Designing a minibinder against ribonuclease VapC

The target, ribonuclease VapC: MSYLLDTNVVSELRKPEHRADPGVRAWIASRAPSDLHLSVLTIMEIEIGIGRLGRRDSLQAARLRAWLNDVVLTVFAGRILPLDLAVARRAAQLHVPDPRPERDAMIAATASVHGLTVVTRNVKDFDPLHVAIIDPWTTHERR

The starting binder, a 73-residue minibinder: DDEDDEEDFEARSFLLYLLLKGQATEATEPVITRRVLRRAFRLMKRARRANPGMTPEEMNQLLIDFWREEVRQ

A model of the two together, with the target as the first chain:
């Protein structure tokens, strides 16, 4: 089983152990790393967050940038999925009959094209998009 | 501050831990210590300085090779 991690999951994994949700950490730790994927959209969202933080707290922004560049890109090398033509065409189908927020449609389309389960805290945002979803904050797969 | 350094280390370490843990064989579950993770981060730092154009894929493989050598010892 392969998974696409939504940005909120990746952000949780940045937290030190005592502040992170233990269920999320346990769920992620029970997966083979090769089963875990990111969208380039998640990279963009993290970069936006780094830029916003840098206006208020340059030290923490530098730490977040180092985490992204030194750890996230390395660990997920080869598993950061593009917003390509196939994804764009699938996302368009998700906007009919009802328009959807662009980011949610792009994430769901990426998951659909690649046969992935979306891992997210925001289940309600993805329910209308008819993709497989896991919420690691509430799942009972914890050990 | 030592507490801030510890929290930064923890925040950076979990994904690296997962990468290395994924290299374990079924026969044994190797222990990935904090010392090993600190050594891995130092290796990454040195590798980037020596080759600023190193790709994430190349760094990923370097870390896998590092861990396999650590397990042998």
């Amino acid at each position: 089983m392969s998974y696409l991690l939504d940005t909120n999951v990746v952000s949780e994994l940045r937290k030190p152990e005592h502040r992170a949700d233990p269920g999320v950490r346990a769920w992620i730790a029970s997966r083979a790393p090769s089963d875990l994927h990111l969208s380039v959209l998640t990279i963009m969202e993290i970069e936006i967050g780094i830029g916003r933080l840098g206006r208020r707290d340059s030290l923490q922004a530098a730490r977040l940038r180092a985490w992204l560049n030194d750890v996230v890109l390395t660990v997920f090398a080869g598993r950061i999925l593009p917003l390509d033509l196939a994804v764009a065409r699938r996302a368009a189908q998700l906007h009919v009959p009802d328009p959807r927020p662009e980011r949610d449609a792009m994430i769901a389309a990426t998951a659909s094209v690649h046969g992935l389960t979306v891992v997210t805290r925001n289940v309600k945002d993805f329910d209308p998009l008819h993709v497989a979803i896991i919420d690691p904050w509430t799942t009972h797969e914890r050990r | 501050d030592d507490e801030d350094d510890e929290e930064d280390f923890e925040a950076r370490s979990f994904l690296l831990y997962l990468l290395l843990k994924g290299q374990a064989t079924e026969a044994t579950e190797p222990v990935i210590t904090r010392r090993v993770l600190r050594r891995a981060f130092r290796l990454m730092k040195r590798a980037r300085r020596a080759n600023p154009g190193m790709t994430p894929e190349e760094m990923n493989q370097l870390l896998i090779d590092f861990w396999r050598e650590e397990v042998r010892q």

The site is mostly helical. Target L13, I28, W67, V71, V75 and F76 form a hydrophobic patch, with charged R14, R63 and D70 nearby. The binder lays its first helix across this patch, while its second and third helices meet the target stretch from D70 to A77.

All structures and outcomes here are computed, not measured, and may be mistaken. Each design makes several swaps in the binder and is compared with the reference, the best design so far.

Design 1. With F14S and L16A in the first helix and R48Y in the second, would you expect a stronger or weaker binder?

Result: Much weaker, by prediction. In the reference, binder F14 rests against target L13, R25 and I28, and binder R48 forms a salt bridge with target D70. Serine offers little nonpolar surface and tyrosine has no charge, but the variant finds no reliable pose, so the cause stays open.

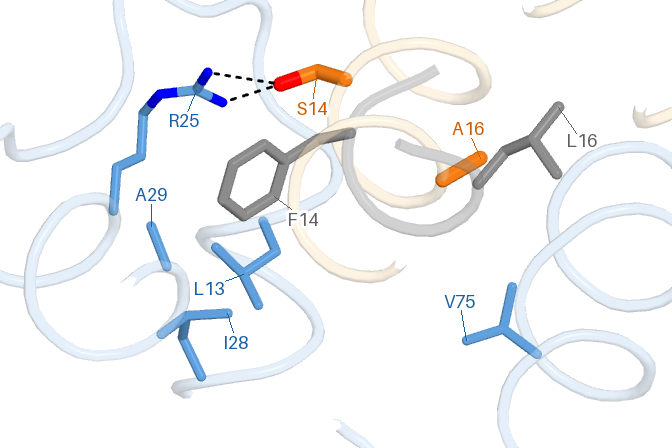
F14S and L16A near target L13, R25, I28 and V75, with old side chains gray, new ones orange and target residues blue. These views use one predicted model apiece and draw its polar contacts as dashes; the text counts only contacts that most of the models share.

Design 2. Would E10I and A11Q, with F41W in the second helix, improve on the reference?

Result: No, a large predicted setback. Binder E10, A11 and F41 originally lie against target P16, R14 and V71, respectively. The variant cannot be placed with confidence; the longer glutamine or bulkier tryptophan may not fit.

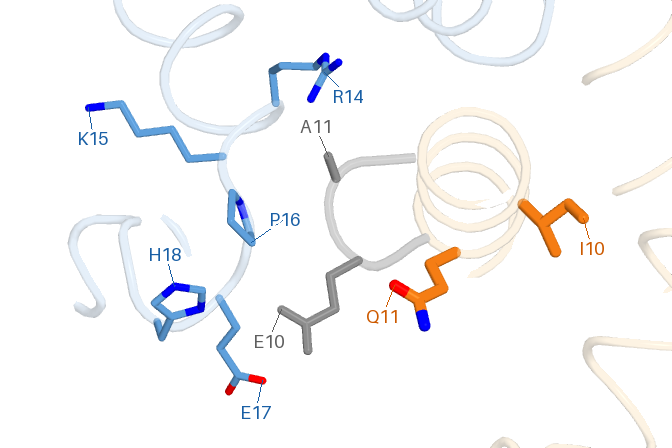
A11Q and E10I laid onto the earlier pose, beside target R14 and P16.

Design 3. Do D4A, D8Y and K21V, all in the first helix, disrupt association with the target?

Result: Yes, severe disruption is predicted, with no dependable pose. Both aspartates only graze target R63, though their charge may complement it. Binder K21 donates a hydrogen bond to the backbone of target A29, which valine's side chain cannot do.

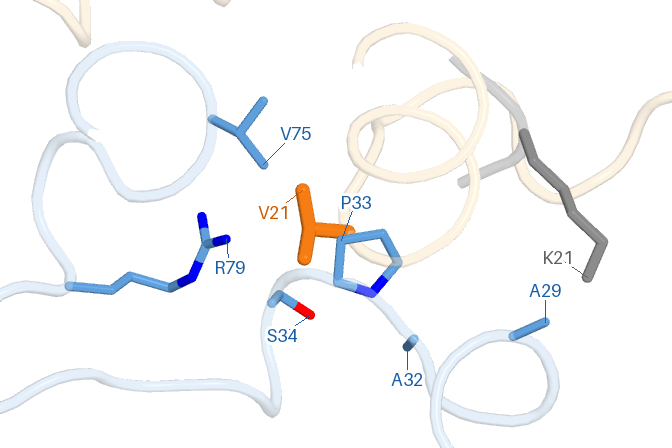
K21V laid onto the earlier pose, near target A29 and P33.

Design 4. Would you call a binder with A11D, G22F and the third-helix swap L63N stronger or weaker?

Result: Far weaker in the model, which settles on no clear pose. Binder A11 lies against target R14, while binder G22 and L63 skim target P33 and T74. Aspartate might seem a good partner for arginine, but it or the new phenylalanine may need more room than is available.

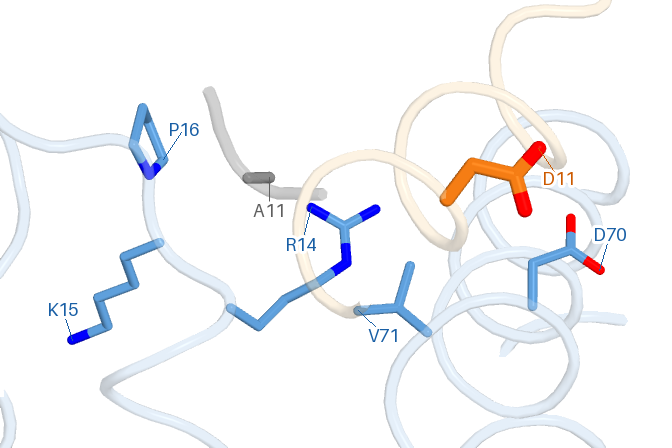
A11D laid onto the earlier pose, near target R14 and D70.

Design 5. Would E7Y, E10S and the third-helix swap N60L give us a better hit?

Result: No, the prediction is much worse. Binder Y7 reaches target R19 but drops the glutamate's hydrogen bond to target H18, while binder S10 gains one to the backbone of target E17. Binder L60 cannot keep asparagine's bond to the backbone of target T74, and the salt bridge from binder R12 to target D70 also goes. The polar losses seem to outweigh the gains.

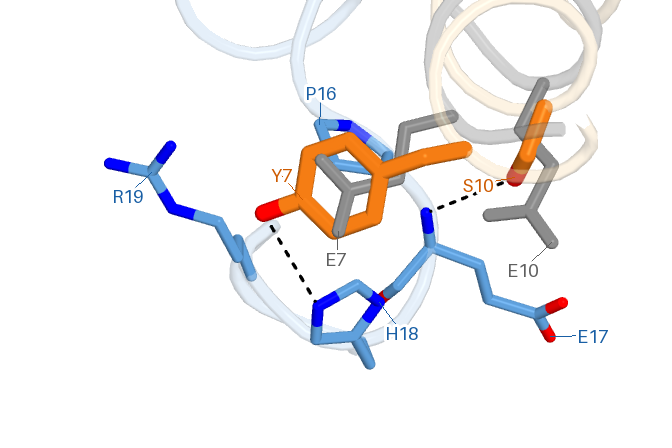
E7Y and E10S beside target P16, E17, H18 and R19.

Design 6. Do D4E, R48K and N60D interfere with association?

Result: Yes, badly, according to the prediction, and the pose shifts. Binder E4 still only brushes target R63. Binder K48 keeps the salt bridge to target D70 but loses arginine's hydrogen bonds to target D70 and T74. Binder D60, lacking an amide donor, no longer bonds to the backbone of target T74. Preserving charge or shape alone appears insufficient.

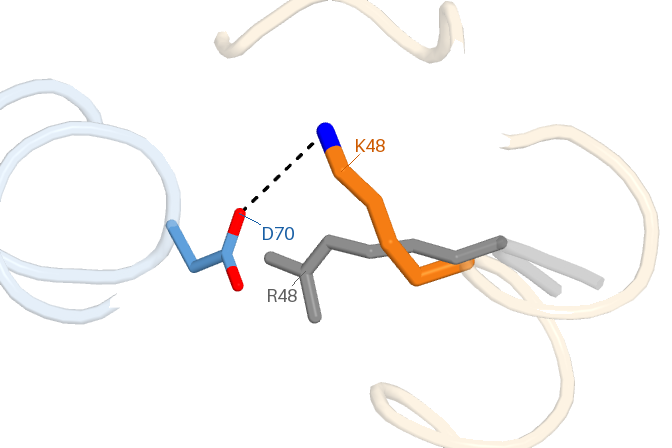
R48K beside target D70, with the old binder laid onto the new pose.

Design 7. If E10K, F14M and L18Q were made in the first helix, would binding be stronger or weaker?

Result: Predicted to be much weaker, without a trustworthy pose. Binder L18 originally packs against target I28 and A29, a nonpolar setting that probably suits glutamine poorly. The charge reversal beside target P16 and the lost ring beside target L13 could also contribute.

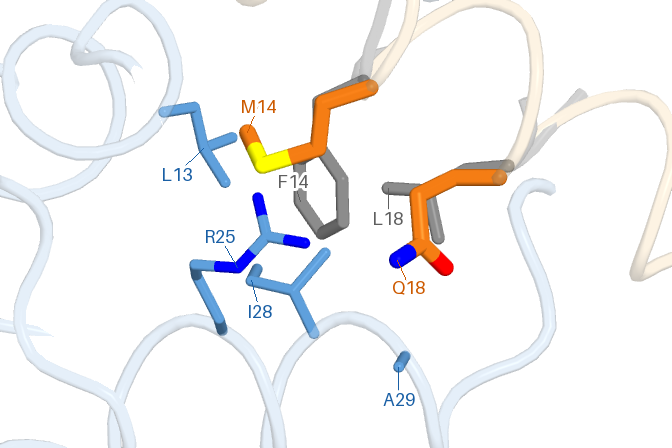
F14M and L18Q near target L13, R25, I28 and A29.

Design 8. Would F14A, together with N60Q and W67F in the third helix, be a step up?

Result: Yes, a predicted improvement, and this becomes the reference. Binder A14 keeps target L13 and R25 but lets go of I28. Binder Q60 retains the hydrogen bond to the backbone of target T74, and binder position 67 has no lasting target contact either way.

Elsewhere, binder D4 and E7 gain salt bridges to target R63, binder L18 trades target A29 for P33, and binder A11 and F41 lose some packing. The smaller alanine may let the helix settle differently, though no swap can take sole credit.

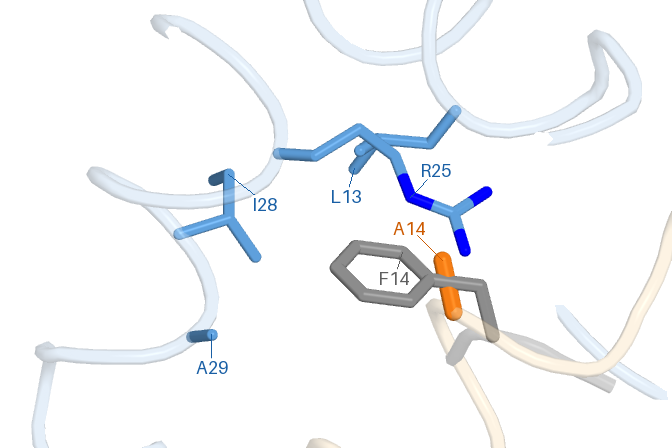
F14A facing target L13, R25, I28 and A29.

Design 9. Do D8Q, K21M and the third-helix swap E57D disrupt association?

Result: Yes, the modelled association suffers greatly. Binder K21 now bonds to the backbone of target R31, whereas methionine, with no amine, holds no steady contact. Binder Q8 stays marginal at target R63, and the shorter D57 loosens its packing on target A77. The pose moves, and binder E7 loses its salt bridge.

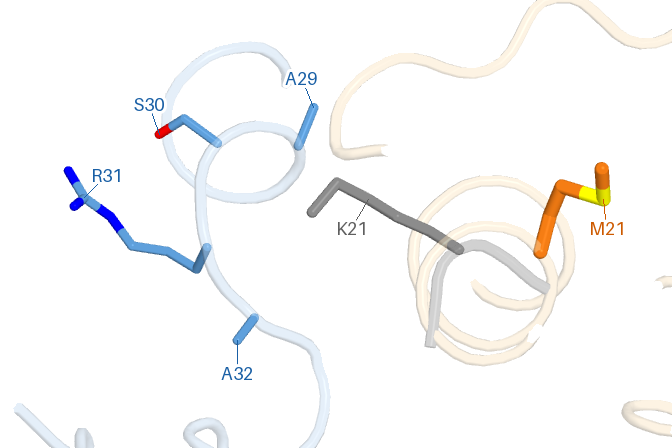
K21M near target A29, S30 and R31.

Design 10. Would you expect A11L, K21E and the third-helix swap P56L to strengthen or weaken the binder?

Result: A steep weakening is predicted, and no convincing pose emerges. The backbone of binder A11 hydrogen-bonds to target W67, a close approach that leucine could obstruct. Glutamate cannot replace lysine as a donor to the target backbone, and binder P56 gives up its ring beside target L73.

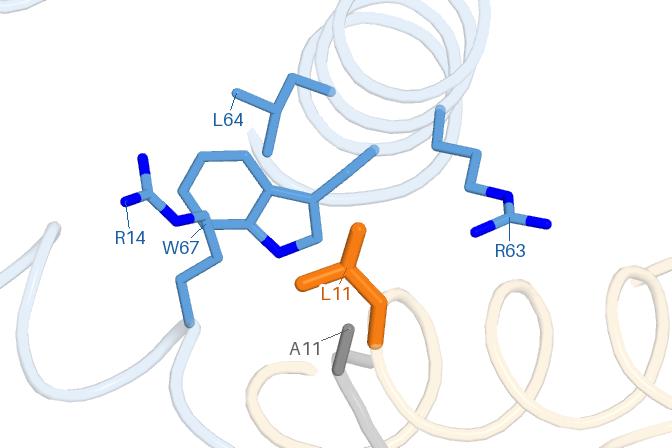
A11L near target R14, R63, L64 and W67.

Design 11. Would R12A, L19I and L20F, all in the first helix, improve our hit?

Result: Yes, the prediction improves, and all three swaps join the reference. Binder A12 gives up arginine's salt bridge to target D70 but still packs on V71. Binder I19 sits against target V75, which leucine only grazed, while position 20 makes no stable target contact.

Binder D8 also gains a salt bridge to target R63, binder A11 regains target R14, and binder L18 reaches target V75, although binder A14 leaves target R25. A closer fit plausibly repays the lost bridge.

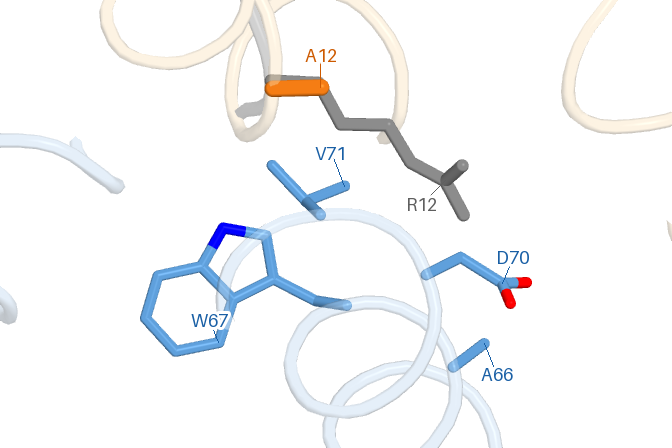
R12A near target W67, D70 and V71.

Design 12. Do A11D, L15T and L18K disturb association with the target?

Result: Yes, heavily in the prediction, which yields no reliable pose. Binder L15 normally nestles among target L13, W67, V71, V75 and F76, and binder L18 among target I28, P33, L36 and V75. Burying polar or charged groups there is probably costly, and position 11 is enlarged again.

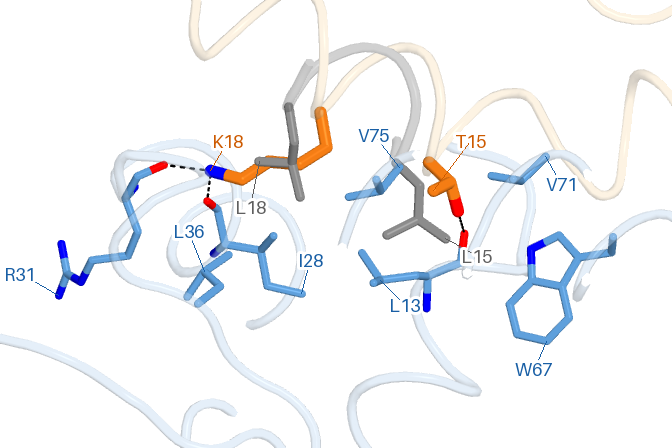
L18K and L15T near target L13, I28, L36, W67 and V75.

Design 13. With L15A, K21M and Q60F, is the binder stronger or weaker?

Result: Predicted to be far weaker. Binder A15 only brushes target V71 and V75, apparently too short to fill leucine's place. Binder M21 loses lysine's hydrogen bond, now to the backbone of target A29. Binder F60 leans on target T74 but cannot make glutamine's bonds to the T74 and V75 backbone.

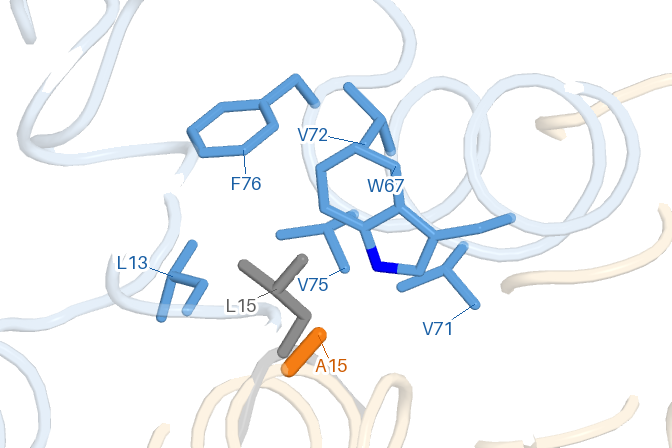
L15A facing target L13, W67, V71, V75 and F76.

Design 14. Would E29L in a loop, R38K in the second helix and R68E in the third improve on the reference?

Result: No, the predicted change is lateral, and the reference stays. None of these positions touches the target consistently before or after, which probably explains why even a charge reversal is tolerated.

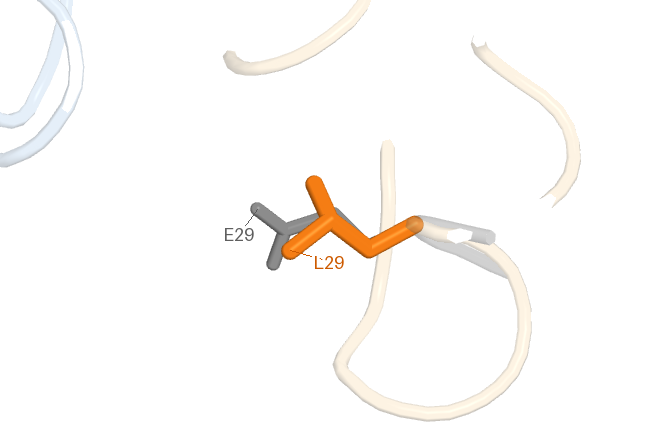
E29L, with no target residue close enough to be drawn.

Design 15. Do D8S, L16P and L18W, in the first helix, disrupt association?

Result: Yes, major disruption is predicted. Binder S8 loses the salt bridge to target R63, and binder P16 loses a slight touch on target V75; proline also tends to distort helices. Binder W18 exchanges target V75 for F76, and its bulk may help pull binder L15 off target W67.

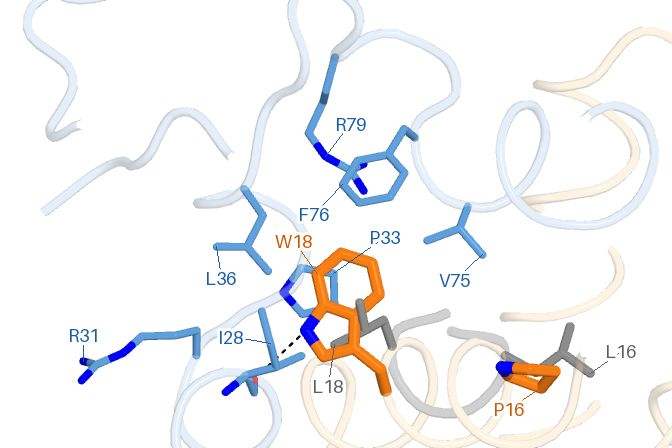
L18W and L16P near target I28, P33, L36, V75 and F76.

Design 16. Would you call the variant with E7W, A14Y and K21Y stronger or weaker?

Result: Much weaker, as modelled. Binder Y14 adds packing on target R25 and I28 and hydrogen bonds to the R25 and A29 backbone. However, binder W7 forfeits the salt bridge to target R63, binder Y21 loses the bond to target A29, and binder L15 and L18 shed hydrophobic contacts. Local gains may come at the expense of the helix's overall fit.

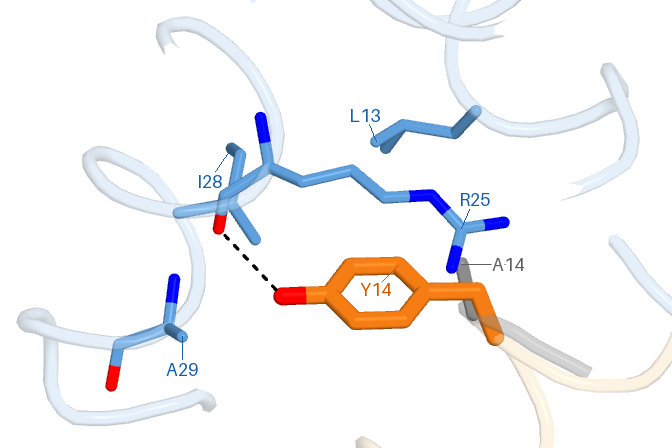
A14Y beside target L13, R25, I28 and A29.

Design 17. Would D4E, E7Y and P56V make a better hit than the reference?

Result: No, a predicted setback. Binder E4 still touches target R63 and bonds to it through its own backbone, but neither it nor Y7 keeps a salt bridge there. Binder V56 packs on target L73 as proline does. The lost charge pairs are a likely cause, though binder L15 also slips off target L13.

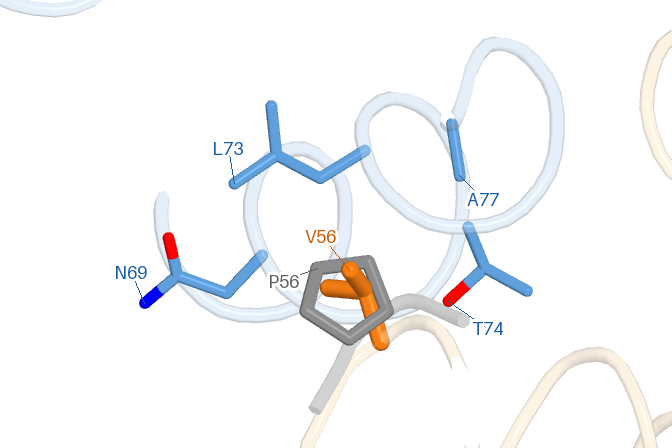
P56V near target L73, T74 and A77.

Design 18. Do L18I, T25S in a loop and M44Q in the second helix disrupt association?

Result: No, predicted association is about the same, and the swaps are not kept. Binder I18 meets the same target residues as leucine, and position 25 stays off the interface. Binder Q44 largely loses methionine's packing on target D70 and V71, perhaps offset by new contacts from binder Q60 to target T74 and A77.

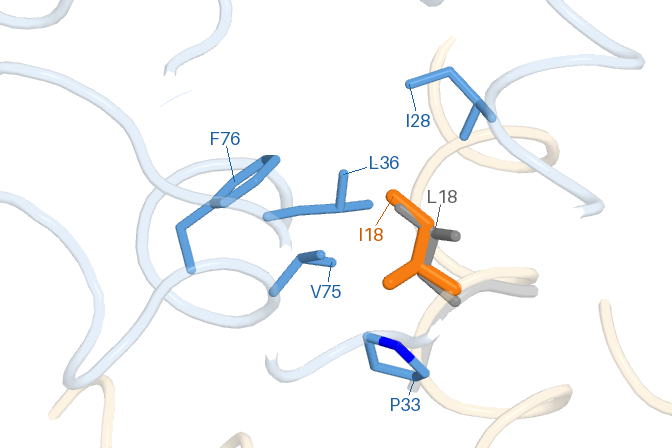
L18I against target I28, P33, L36 and V75.

The best overall is design 11, carrying R12A, F14A, L19I, L20F, N60Q and W67F. It has a confidently modelled interface and is predicted to bind far better than the start.

Its sequence: DDEDDEEDFEAASALLYLIFKGQATEATEPVITRRVLRRAFRLMKRARRANPGMTPEEMQQLLIDFFREEVRQ

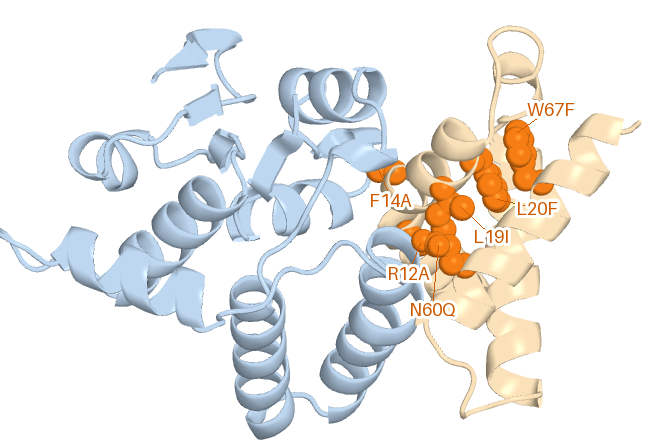
The final complex, with the target pale blue, the binder pale orange and side chains that differ from the start as orange spheres.

What does this target want? Because the swaps come in groups, each preference is an inference. The predictions favor an aliphatic core on the binder's first helix: leucine at 15, leucine or isoleucine at 18, and isoleucine at 19 against target V75. Around it they favor alanine at binder positions 11, 12 and 14.

They also favor polar anchors at the edges: acidic binder residues at 4, 7 and 8 for target R63, lysine at 21 for the target backbone near A29, arginine at 48 for target D70, and an amide at 60 for the backbone of target T74.

The predictions argue against enlarging binder position 11, shrinking 15, putting polar or very bulky side chains at 18, introducing proline into the first helix, and trading the polar anchors for hydrophobic groups.